# Mutating a nanobody against a J517_1871 family lipoprotein

The target was a J517_1871 family lipoprotein from Enterobacterales.

Target sequence: MNKVILGLSFLLAGCATDDLLKNDFPSVVEKNAPSNLVGVWTGSTGPYLTTLIIKENGSGLSCYSWNNNNAIGKIKYDGQEIRLQDGSRLQIKNIDELNLIAHAPYYMGADYTFYKDNELKNASPYCEKEISIH

Starting nanobody, numbered sequentially along the chain: QVQLQESGGGLVQPGGSLRLSCAASGSSFTFYFMGWYRQAPGKQRELVAAINSDGSAGYADSVKGRFTISRDNAKNTVYLQMNSLKPEDTAVYYCTAKLKLLAPDYWGQGTQVTVSS

Here is the predicted structure of the unmutated complex.
């Protein structure tokens, strides 16, 4: 759809906090995910196309791409938040059968909308391939 | 505090080349992505090149084949080699660094590139 994306890029000066530098992902204890969270979710995170996989045991993968600039990492669900291996956190705001709306709890953090994508039809070619072999 | 400092901008004729540099200071962290955005007057910012920590790079379609991003881990510096410059490449170029996918980026102050006869 014809969404105009206006970046919030300029407002980050002077607001770098300890939270942006900390990554406690190794110490996160996985919790079982609710059934409506389990599955594959694809959406835009800024210029990147991002796919999240969340398994019943709360483990999973995150994968994102922009024009062959790609990365993949692990996910843990901690009982409240989706935690990414890079230290990113997502607070779940709403889940229904087709949509996952989550908030990045950082100063000037954004909301992201992900859509159910269990067949990987909307994932990038890189992420479709990498997720299929994992 | 992470700080990003761009350099290398300037005035160049069409068909010319420039090399932008961006040095990160105040931290020795490995960034997931470092990249370059540009913004021309009256236009929205666009991501033009990005390079991740393993060296893989991506480019906007408008610059593929003309621009090359690279990084020097020893100097904590990212470069943008800009060849075959066109008037439409005129913009302020901003260095960015992303430590976390879902958190806001760090941004430099920008360097002007002007391609004009």
């Amino acid at each position: 759809m014809n969404k105009v994306i206006l970046g919030l890029s300029f407002l980050l000066a002077g607001c770098a906090t300890d939270d942006l530098l900390k990554n406690d992902f190794p110490s996160v204890v996985e919790k079982n995910a609710p059934s409506n969270l389990v599955g594959v979710w694809t959406g835009s995170t800024g210029p990147y196309l991002t796919t999240l996989i969340i398994k019943e045991n709360g483990s999973g993968l995150s994968c994102y791409s922009w024009n062959n600039n790609n990365a993949i990492g692990k996910i843990k669900y901690d009982g409240q938040e989706i935690r990414l291996q890079d230290g990113s956190r997502l607070q779940i705001k709403n889940i229904d059968e087709l949509n996952l709306i989550a908030h990045a709890p950082y100063y000037m953090g954004a909301d992201y909308t992900f859509y159910k994508d269990n067949e990987l039809k909307n994932a990038s070619p890189y992420c479709e391939k990498e997720i299929s072999i994992h | 505090q992470v700080q990003l400092q761009e350099s290398g901008g300037g005035l160049v004729q069409p068909g010319g080349s420039l090399r932008l540099s961006c040095a990160a200071s105040g931290s020795s962290f490995t960034f997931y992505f470092m990249g370059w955005y540009r913004q021309a007057p009256g236009k929205q910012r666009e991501l033009v090149a990005a390079i991740n920590s393993d060296g893989s790079a991506g480019y906007a379609d408008s610059v593929k084949g003309r621009f090359t991003i690279s990084r020097d881990n020893a100097k904590n510096t990212v470069y943008l080699q800009m060849n075959s410059l066109k008037p439409e490449d005129t913009a302020v170029y901003y260095c960015t660094a992303k430590l976390k996918l879902l958190a806001p980026d760090y941004w430099g102050q920008g360097t002007q590139v002007t391609v004009s006869s």

The structures and binding effects that follow were all computed, and none was measured in an experiment.

## Trial 1: Leu102Phe

We begin with Leu102Phe, and the predicted verdict was a severely impaired binder. Each comparison was with the template, meaning the best design so far, here the starting nanobody.

In the binder's CDR3 loop, Leu102 nestled among the target's Thr45, Leu84, Ser88, Leu90 and Tyr112, while its backbone hydrogen-bonded to Ser88 and Tyr112. With phenylalanine, no reliable complex emerged. This largely hydrophobic pocket probably had room for a branched aliphatic side chain but not for a larger, rigid ring.

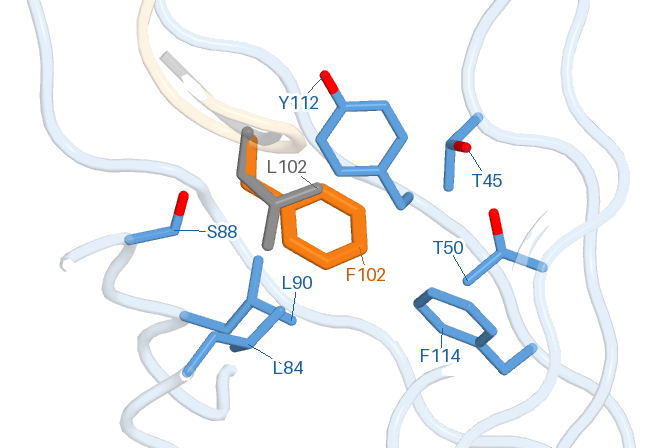
Leu102Phe, with the old side chain in gray, the new one in orange and target residues, including Thr45, Leu84, Leu90 and Tyr112, in blue. Only one of the repeated predictions is pictured each time, with dashes for its possible hydrogen bonds; the text follows the consensus of the predictions, so the two can differ.

## Trial 2: Ile51Ser and Pro104Gln

With Ile51Ser and Pro104Gln together, predicted engagement with the target faded sharply.

Ile51, in CDR2, had only grazed the target's Asn69, whereas Pro104, in CDR3, lay against the target's Tyr106 and Met108. The variant could not be placed with confidence. Both mutations traded a nonpolar side chain for a polar one, so either could have spoiled packing, within the nanobody or across the interface.

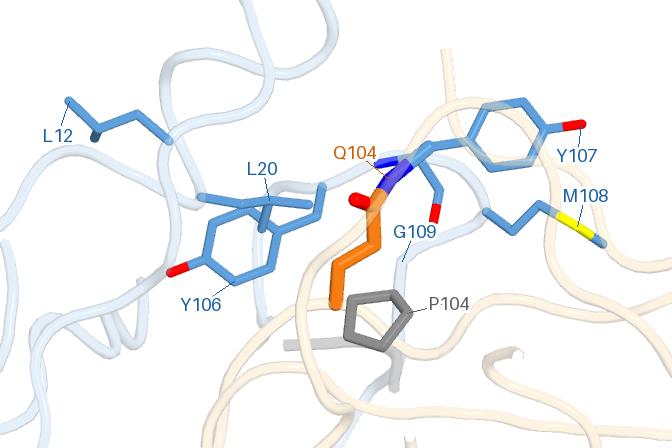
Pro104Gln beside the target's Tyr106, Tyr107 and Met108.

## Trial 3: Ala57Ser and Leu102Tyr

Against the target, the variant carrying Ala57Ser and Leu102Tyr was predicted to perform far worse than the template.

Ala57, in CDR2, had brushed the target's Asn67, Asn68 and Asn69, and Leu102 had occupied its pocket. No dependable binding arrangement remained. Given what phenylalanine had done at position 102, the tyrosine ring was the natural suspect, although the serine was never tested alone.

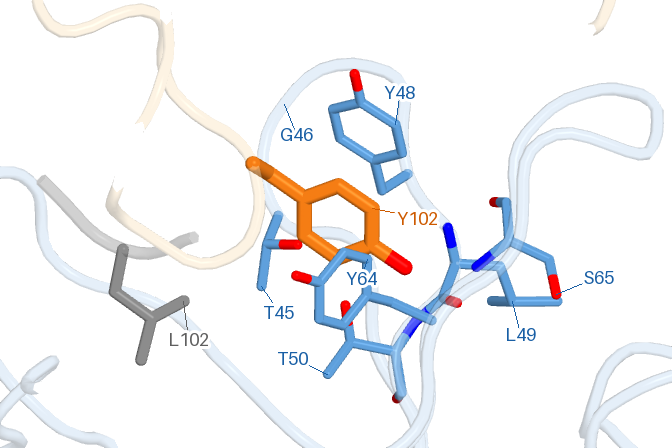
Leu102Tyr, overlaid on the earlier design's pose, near the target's Thr45, Tyr48 and Tyr64.

## Trial 4: Tyr32Arg and Gly58Arg

Honestly, the Tyr32Arg and Gly58Arg double mutant looked like a big step backward in the predictions.

Tyr32, in CDR1, had rested on the target's Asp86, and Gly58, in CDR2, had skimmed the target's stretch from Trp66 to Asn69. You might expect an arginine near an aspartate to form a salt bridge, but no credible complex appeared. Crowding at position 58 was one possible cause, and losing the ring at position 32 was another.

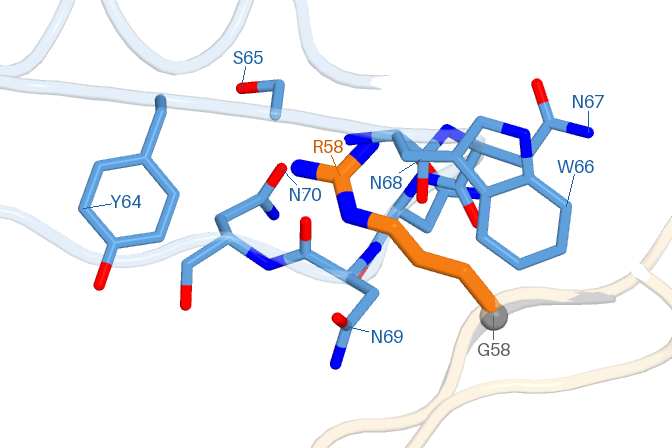
Gly58Arg, overlaid on the earlier design's pose, beside target residues Tyr64 through Asn70.

## Trial 5: Tyr32Phe and Lys100Leu

The predicted effect of Tyr32Phe and Lys100Leu on affinity was detrimental.

In CDR3, Lys100 had hydrogen-bonded to the target's backbone at Asp19 and Lys22, and leaned on its Leu20, Asp86, Gly87 and Tyr106. Leucine kept only the Gly87 and Tyr106 contacts. Meanwhile, the binder's ring at position 32 switched partners, from the target's Asp86 to its Tyr64. Losing lysine's amino group, a good donor to backbone carbonyls, plausibly hurt, but the two mutations were not separated.

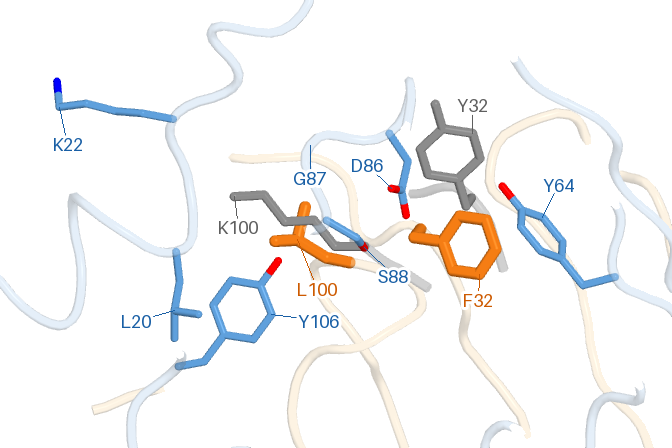
Lys100Leu and Tyr32Phe among the target's Leu20, Lys22, Tyr64, Asp86 and Tyr106.

## Trial 6: Lys100Tyr

Lys100Tyr raised a flag for a large predicted loss of affinity.

This time the CDR3 lysine changed alone, and the nanobody found no convincing position on the target. Lysine offers a slender stalk for packing and a charged tip for hydrogen bonding. A broad, stiff tyrosine probably could not follow the same path to the target's backbone at Asp19 and Lys22.

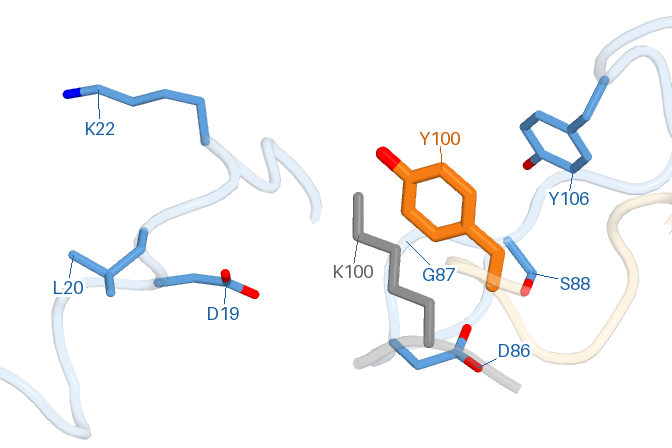
Lys100Tyr with the target's Asp19, Leu20, Lys22, Asp86 and Tyr106.

## Trial 7: Pro104Lys

For Pro104Lys, the computed verdict was a badly impaired binder.

The CDR3 proline had sat against the target's Tyr106 and Met108, and with lysine the bound structure became uncertain. Proline fits well against aromatic rings and also restricts its own backbone. A flexible, charged replacement may have cost both that nonpolar fit and the shape of the loop.

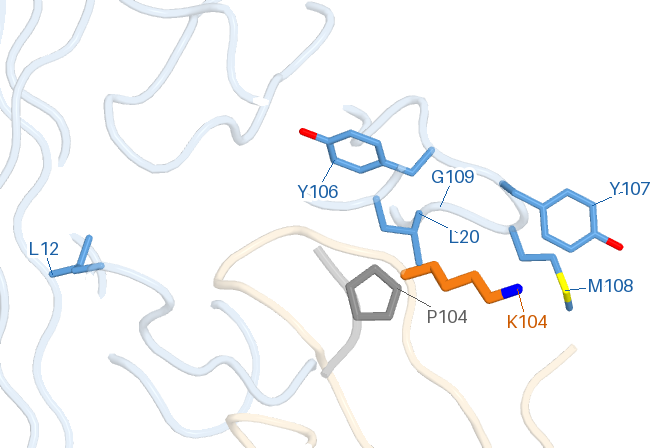
Pro104Lys near the target's Leu20, Tyr106 and Met108.

## Trial 8: Phe33Ile

The Phe33Ile variant's engagement with the target was predicted to intensify, and it became the template.

In CDR1, Phe33 had touched the target's Tyr48 and Tyr64. Isoleucine kept only Tyr64, while elsewhere the binder's Ala60 came to rest on the target's Trp66. So giving up a local contact was no obstacle to improvement. Perhaps the smaller, still hydrophobic side chain let the neighboring binder surface settle more comfortably on this aromatic patch.

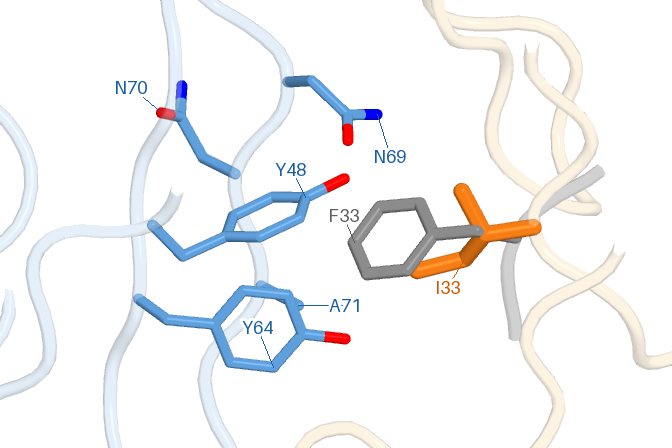
Phe33Ile beside the target's Tyr48, Tyr64 and Asn69.

## Trial 9: Gly58Ile and Leu102Phe

The expected effect of Gly58Ile with Leu102Phe on affinity was strongly detrimental.

Both added bulk, one in CDR2 where glycine had lightly met the target's Trp66 and adjacent asparagines, the other in the pocket that held CDR3. No trustworthy complex resulted. Leu102Phe had already been very damaging alone, so this trial said little about the isoleucine.

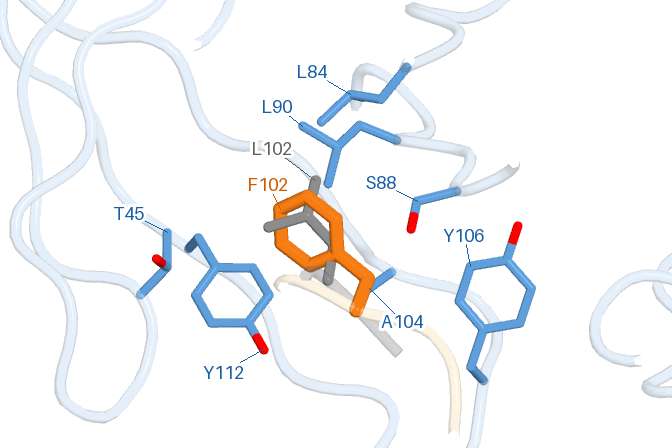
Leu102Phe among the target's Thr45, Leu84, Ser88, Leu90 and Tyr112.

## Trial 10: Asp105Phe

The Asp105Phe variant was predicted to perform much worse against the target than the template did.

Asp105, in CDR3, had no lasting contact with the target, yet replacing it left the binding mode unresolved. The contacts did not explain this. Conceivably the aspartate helped to shape the loop.

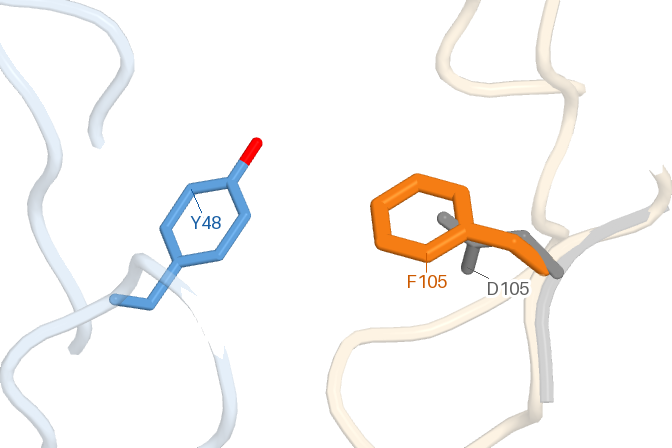
Asp105Phe, overlaid on the earlier design's pose, with the target's Tyr48.

## Trial 11: Ser28Thr

Frankly, the Ser28Thr mutant looked like an improvement in predicted binding, and the mutation joined Phe33Ile in the template.

Threonine added a methyl group at this CDR1 position, but neither side chain touched the target consistently. Elsewhere, a hydrogen bond from the binder's Asn52 to the target's Asn69 disappeared. Nothing in those contacts accounted for the gain.

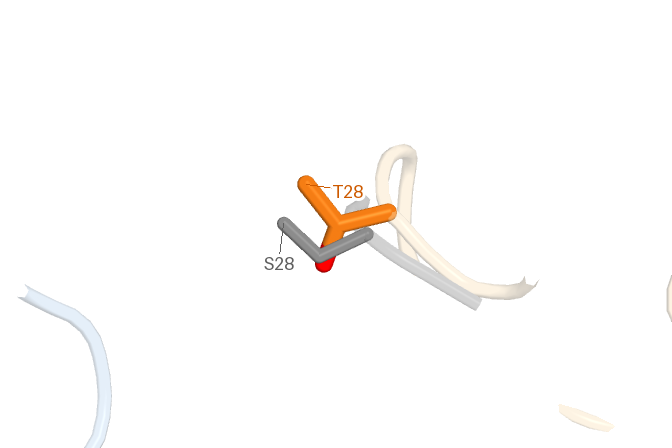
Ser28Thr, with no target residue close enough to be drawn.

## Trial 12: Leu99Tyr

The flag on Leu99Tyr was for a steep drop in predicted affinity.

Leu99, in CDR3, had leaned on Leu21 in a target helix, a simple pairing of aliphatic side chains. With tyrosine, the nanobody had no well-defined placement. The longer ring and its polar hydroxyl may have fitted poorly against that helix, or disturbed the binder's neighboring Lys100.

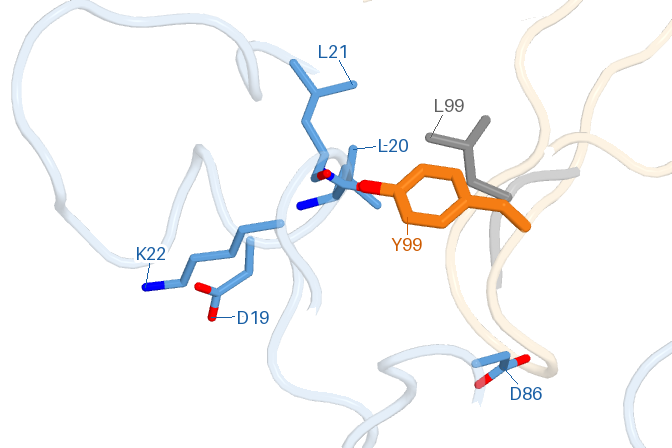
Leu99Tyr, overlaid on the earlier design's pose, near the target's Asp19 through Lys22 and Asp86.

## Trial 13: Lys100Ser

Next came Lys100Ser, and the predicted verdict was a greatly impaired binder.

Lys100 had linked the target's backbone at Asp19 and Lys22 with its surface at Leu20, Asp86, Gly87, Ser88 and Tyr106. Serine gave no reliable complex. It can donate a hydrogen bond, but was presumably too short to span that distance. Taken with the leucine and tyrosine variants, this suggested a need for both reach and a charged tip.

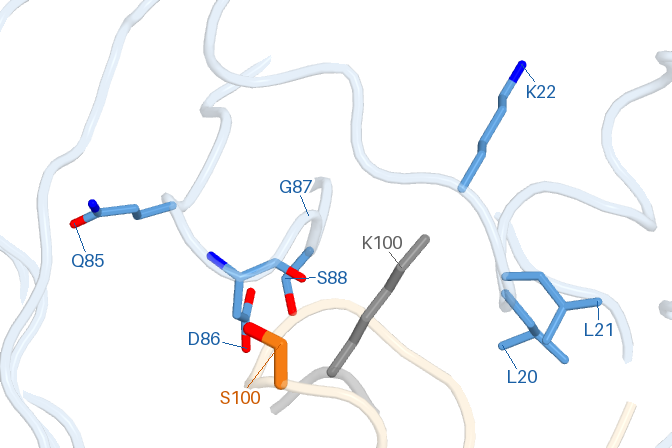
Lys100Ser, overlaid on the earlier design's pose, with the target's Leu20, Lys22, Asp86 and Gly87.

## Trial 14: Ile33Tyr

The Ile33Tyr variant's modelled engagement with the target fell away dramatically.

Ile33 had rested against the target's Tyr64, and tyrosine left no convincing bound structure. Recall that phenylalanine had been workable at this CDR1 position, though less favorable than isoleucine. A ring may already have been a tight fit, with the added hydroxyl too difficult to accommodate.

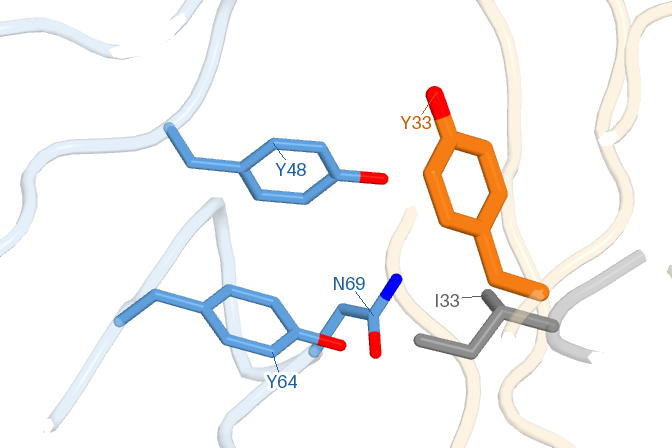
Ile33Tyr next to the target's Tyr48, Tyr64 and Asn69.

## Trial 15: Phe29Gly and Asp54Gly

The computed effect of Phe29Gly and Asp54Gly on affinity was beneficial, and both were carried into the template.

Phe29, in CDR1, had touched the target's Leu21 in the starting design, but by now neither it nor Asp54, in CDR2, made a persistent contact. Nor did the glycines. The changes came elsewhere: the binder's Asn52 gained a hydrogen bond to the target's Tyr64, and the binder's Ser56 bonded to the target's backbone at Asn68 and Asn70. In exchange, binder residues Ala50, Leu99 and Lys100 lost their packing against the target's Asn69, Leu21 and Asp86, respectively.

Glycine permits backbone shapes that other residues resist, which may have let CDR2 settle differently. Neither mutation could be credited alone.

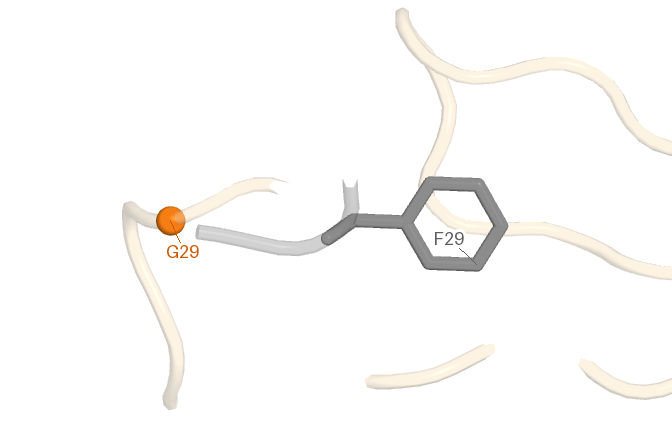
Phe29Gly, with the old binder overlaid on the new pose and no target residue near enough to be drawn.

## Trial 16: Leu101Met

Against the target, the Leu101Met variant was expected to perform worse than the template.

Leu101, in CDR3, had packed against the target's Tyr64, with its backbone hydrogen-bonded to the target's Asp86 and Ser88. Methionine preserved all that and reached the target's Tyr48 too. The binder's Ser56 backbone also gained a hydrogen bond to the target's Asn69, but the binder's Lys100 lost touch with the target's Tyr106. That loss, or the cost of ordering a more flexible side chain, may have outweighed the additions.

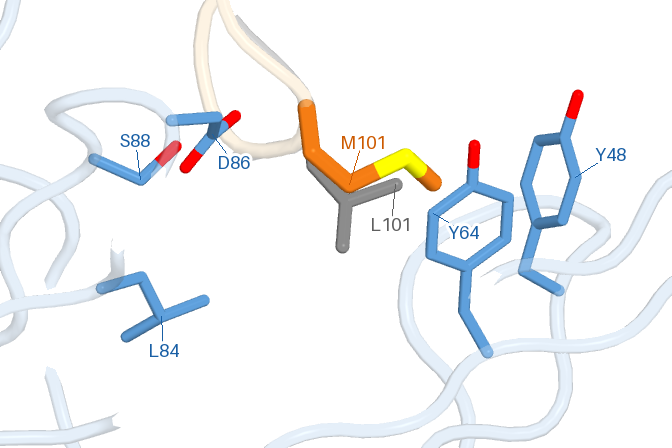
Leu101Met with the target's Tyr48, Tyr64, Asp86 and Ser88.

## Trial 17: Ile33Met

Honestly, the Ile33Met mutant looked like a wash in predicted binding, so the template kept isoleucine.

By this stage Ile33 touched both Tyr48 and Tyr64 of the target, and methionine added Asn69. The binder's Ser56 backbone gained a hydrogen bond to that same asparagine, while the binder's Asn52 lost its bond to the target's Asn70 backbone. These changes apparently balanced, consistent with a position suited to nonaromatic, hydrophobic side chains.

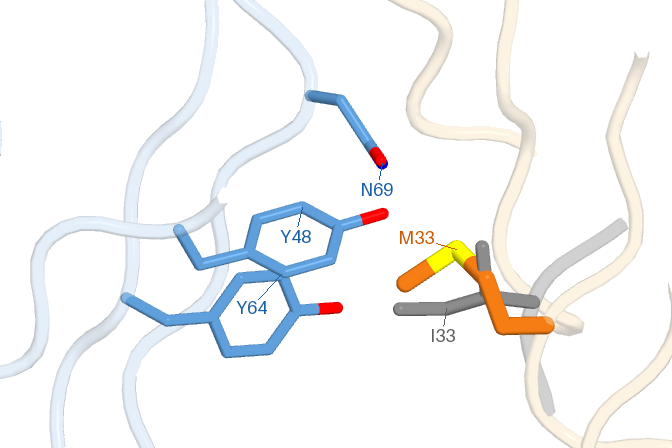
Ile33Met beside the target's Tyr48, Tyr64 and Asn69.

## Trial 18: Gly58Gln

Gly58Gln drew a flag for a major loss of computed affinity.

Gly58 had made only glancing contact with the target from Trp66 to Asn69, and glutamine left no dependable complex. Unlike arginine and isoleucine earlier, it came without a second mutation, so position 58 itself mattered. The likely lesson was that CDR2 passed too close to the target here to admit a sizable side chain.

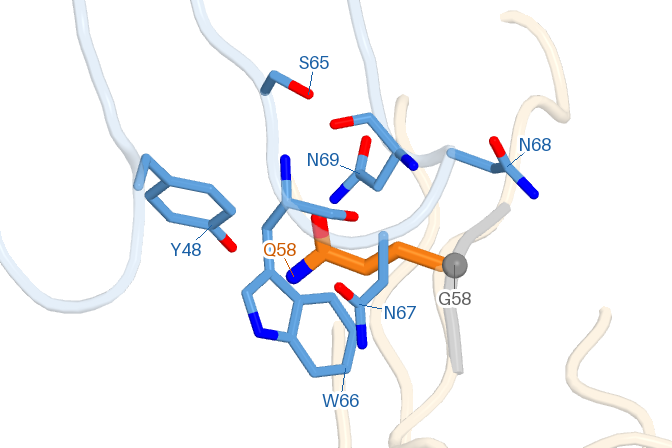
Gly58Gln, overlaid on the earlier design's pose, near the target's Trp66, Asn67, Asn68 and Asn69.

## The design with Ser28Thr, Phe29Gly, Phe33Ile and Asp54Gly

The best design overall was the template from trial 15, carrying these four mutations. It was predicted to bind far better than the starting nanobody, and its interface was modelled with confidence.

Final sequence: QVQLQESGGGLVQPGGSLRLSCAASGSTGTFYIMGWYRQAPGKQRELVAAINSGGSAGYADSVKGRFTISRDNAKNTVYLQMNSLKPEDTAVYYCTAKLKLLAPDYWGQGTQVTVSS

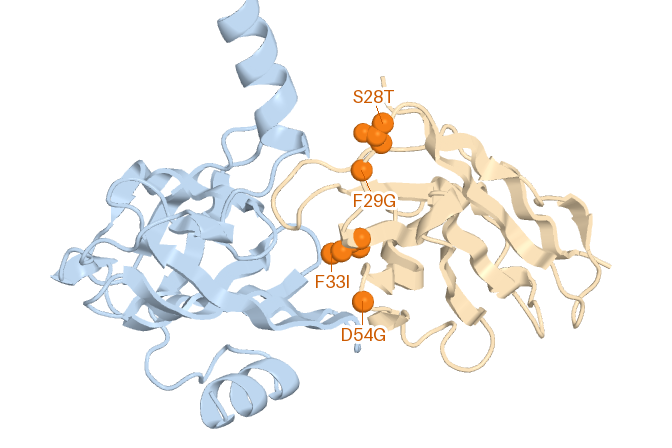
The whole final complex, with the target in pale blue, the binder in pale orange and the side chains that differ from the start as orange spheres.

## What this target wants from a binder

The predictions favored leaving the binder's CDR3 intact. Leu99 supplied aliphatic packing on the target helix, ending up against Leu20. Lys100 offered a long, charged side chain that bonded to the target's backbone at Asp19, Lys22 and Gly87. Leu101 met the target's Tyr64, Leu102 filled the pocket around the target's Leu84, Leu90 and Tyr112, and both leucines anchored the loop through backbone hydrogen bonds. Compact, nonpolar Ala103 and Pro104 covered the target's Tyr106, with the proline also reaching Met108.

Outside CDR3, they favored isoleucine or methionine at binder position 33, against the target's Tyr48 and Tyr64, and glycine at position 58. The binder's Tyr32, framework Leu47 and Ala50 added packing, while its Asn52, Ser56 and Tyr59 backbone hydrogen-bonded along the target's stretch from Tyr64 to Asn70. Away from direct contact, threonine at binder position 28 and the pair of glycines at 29 and 54 were also preferred.

The predictions argued against aromatic rings at binder positions 99, 100, 102 and 105, tyrosine at 33, a short side chain at 100, methionine at 101, lysine at 104 and bulk at 58. Overall, they favored modest aliphatic side chains and well-placed hydrogen bonds over added size.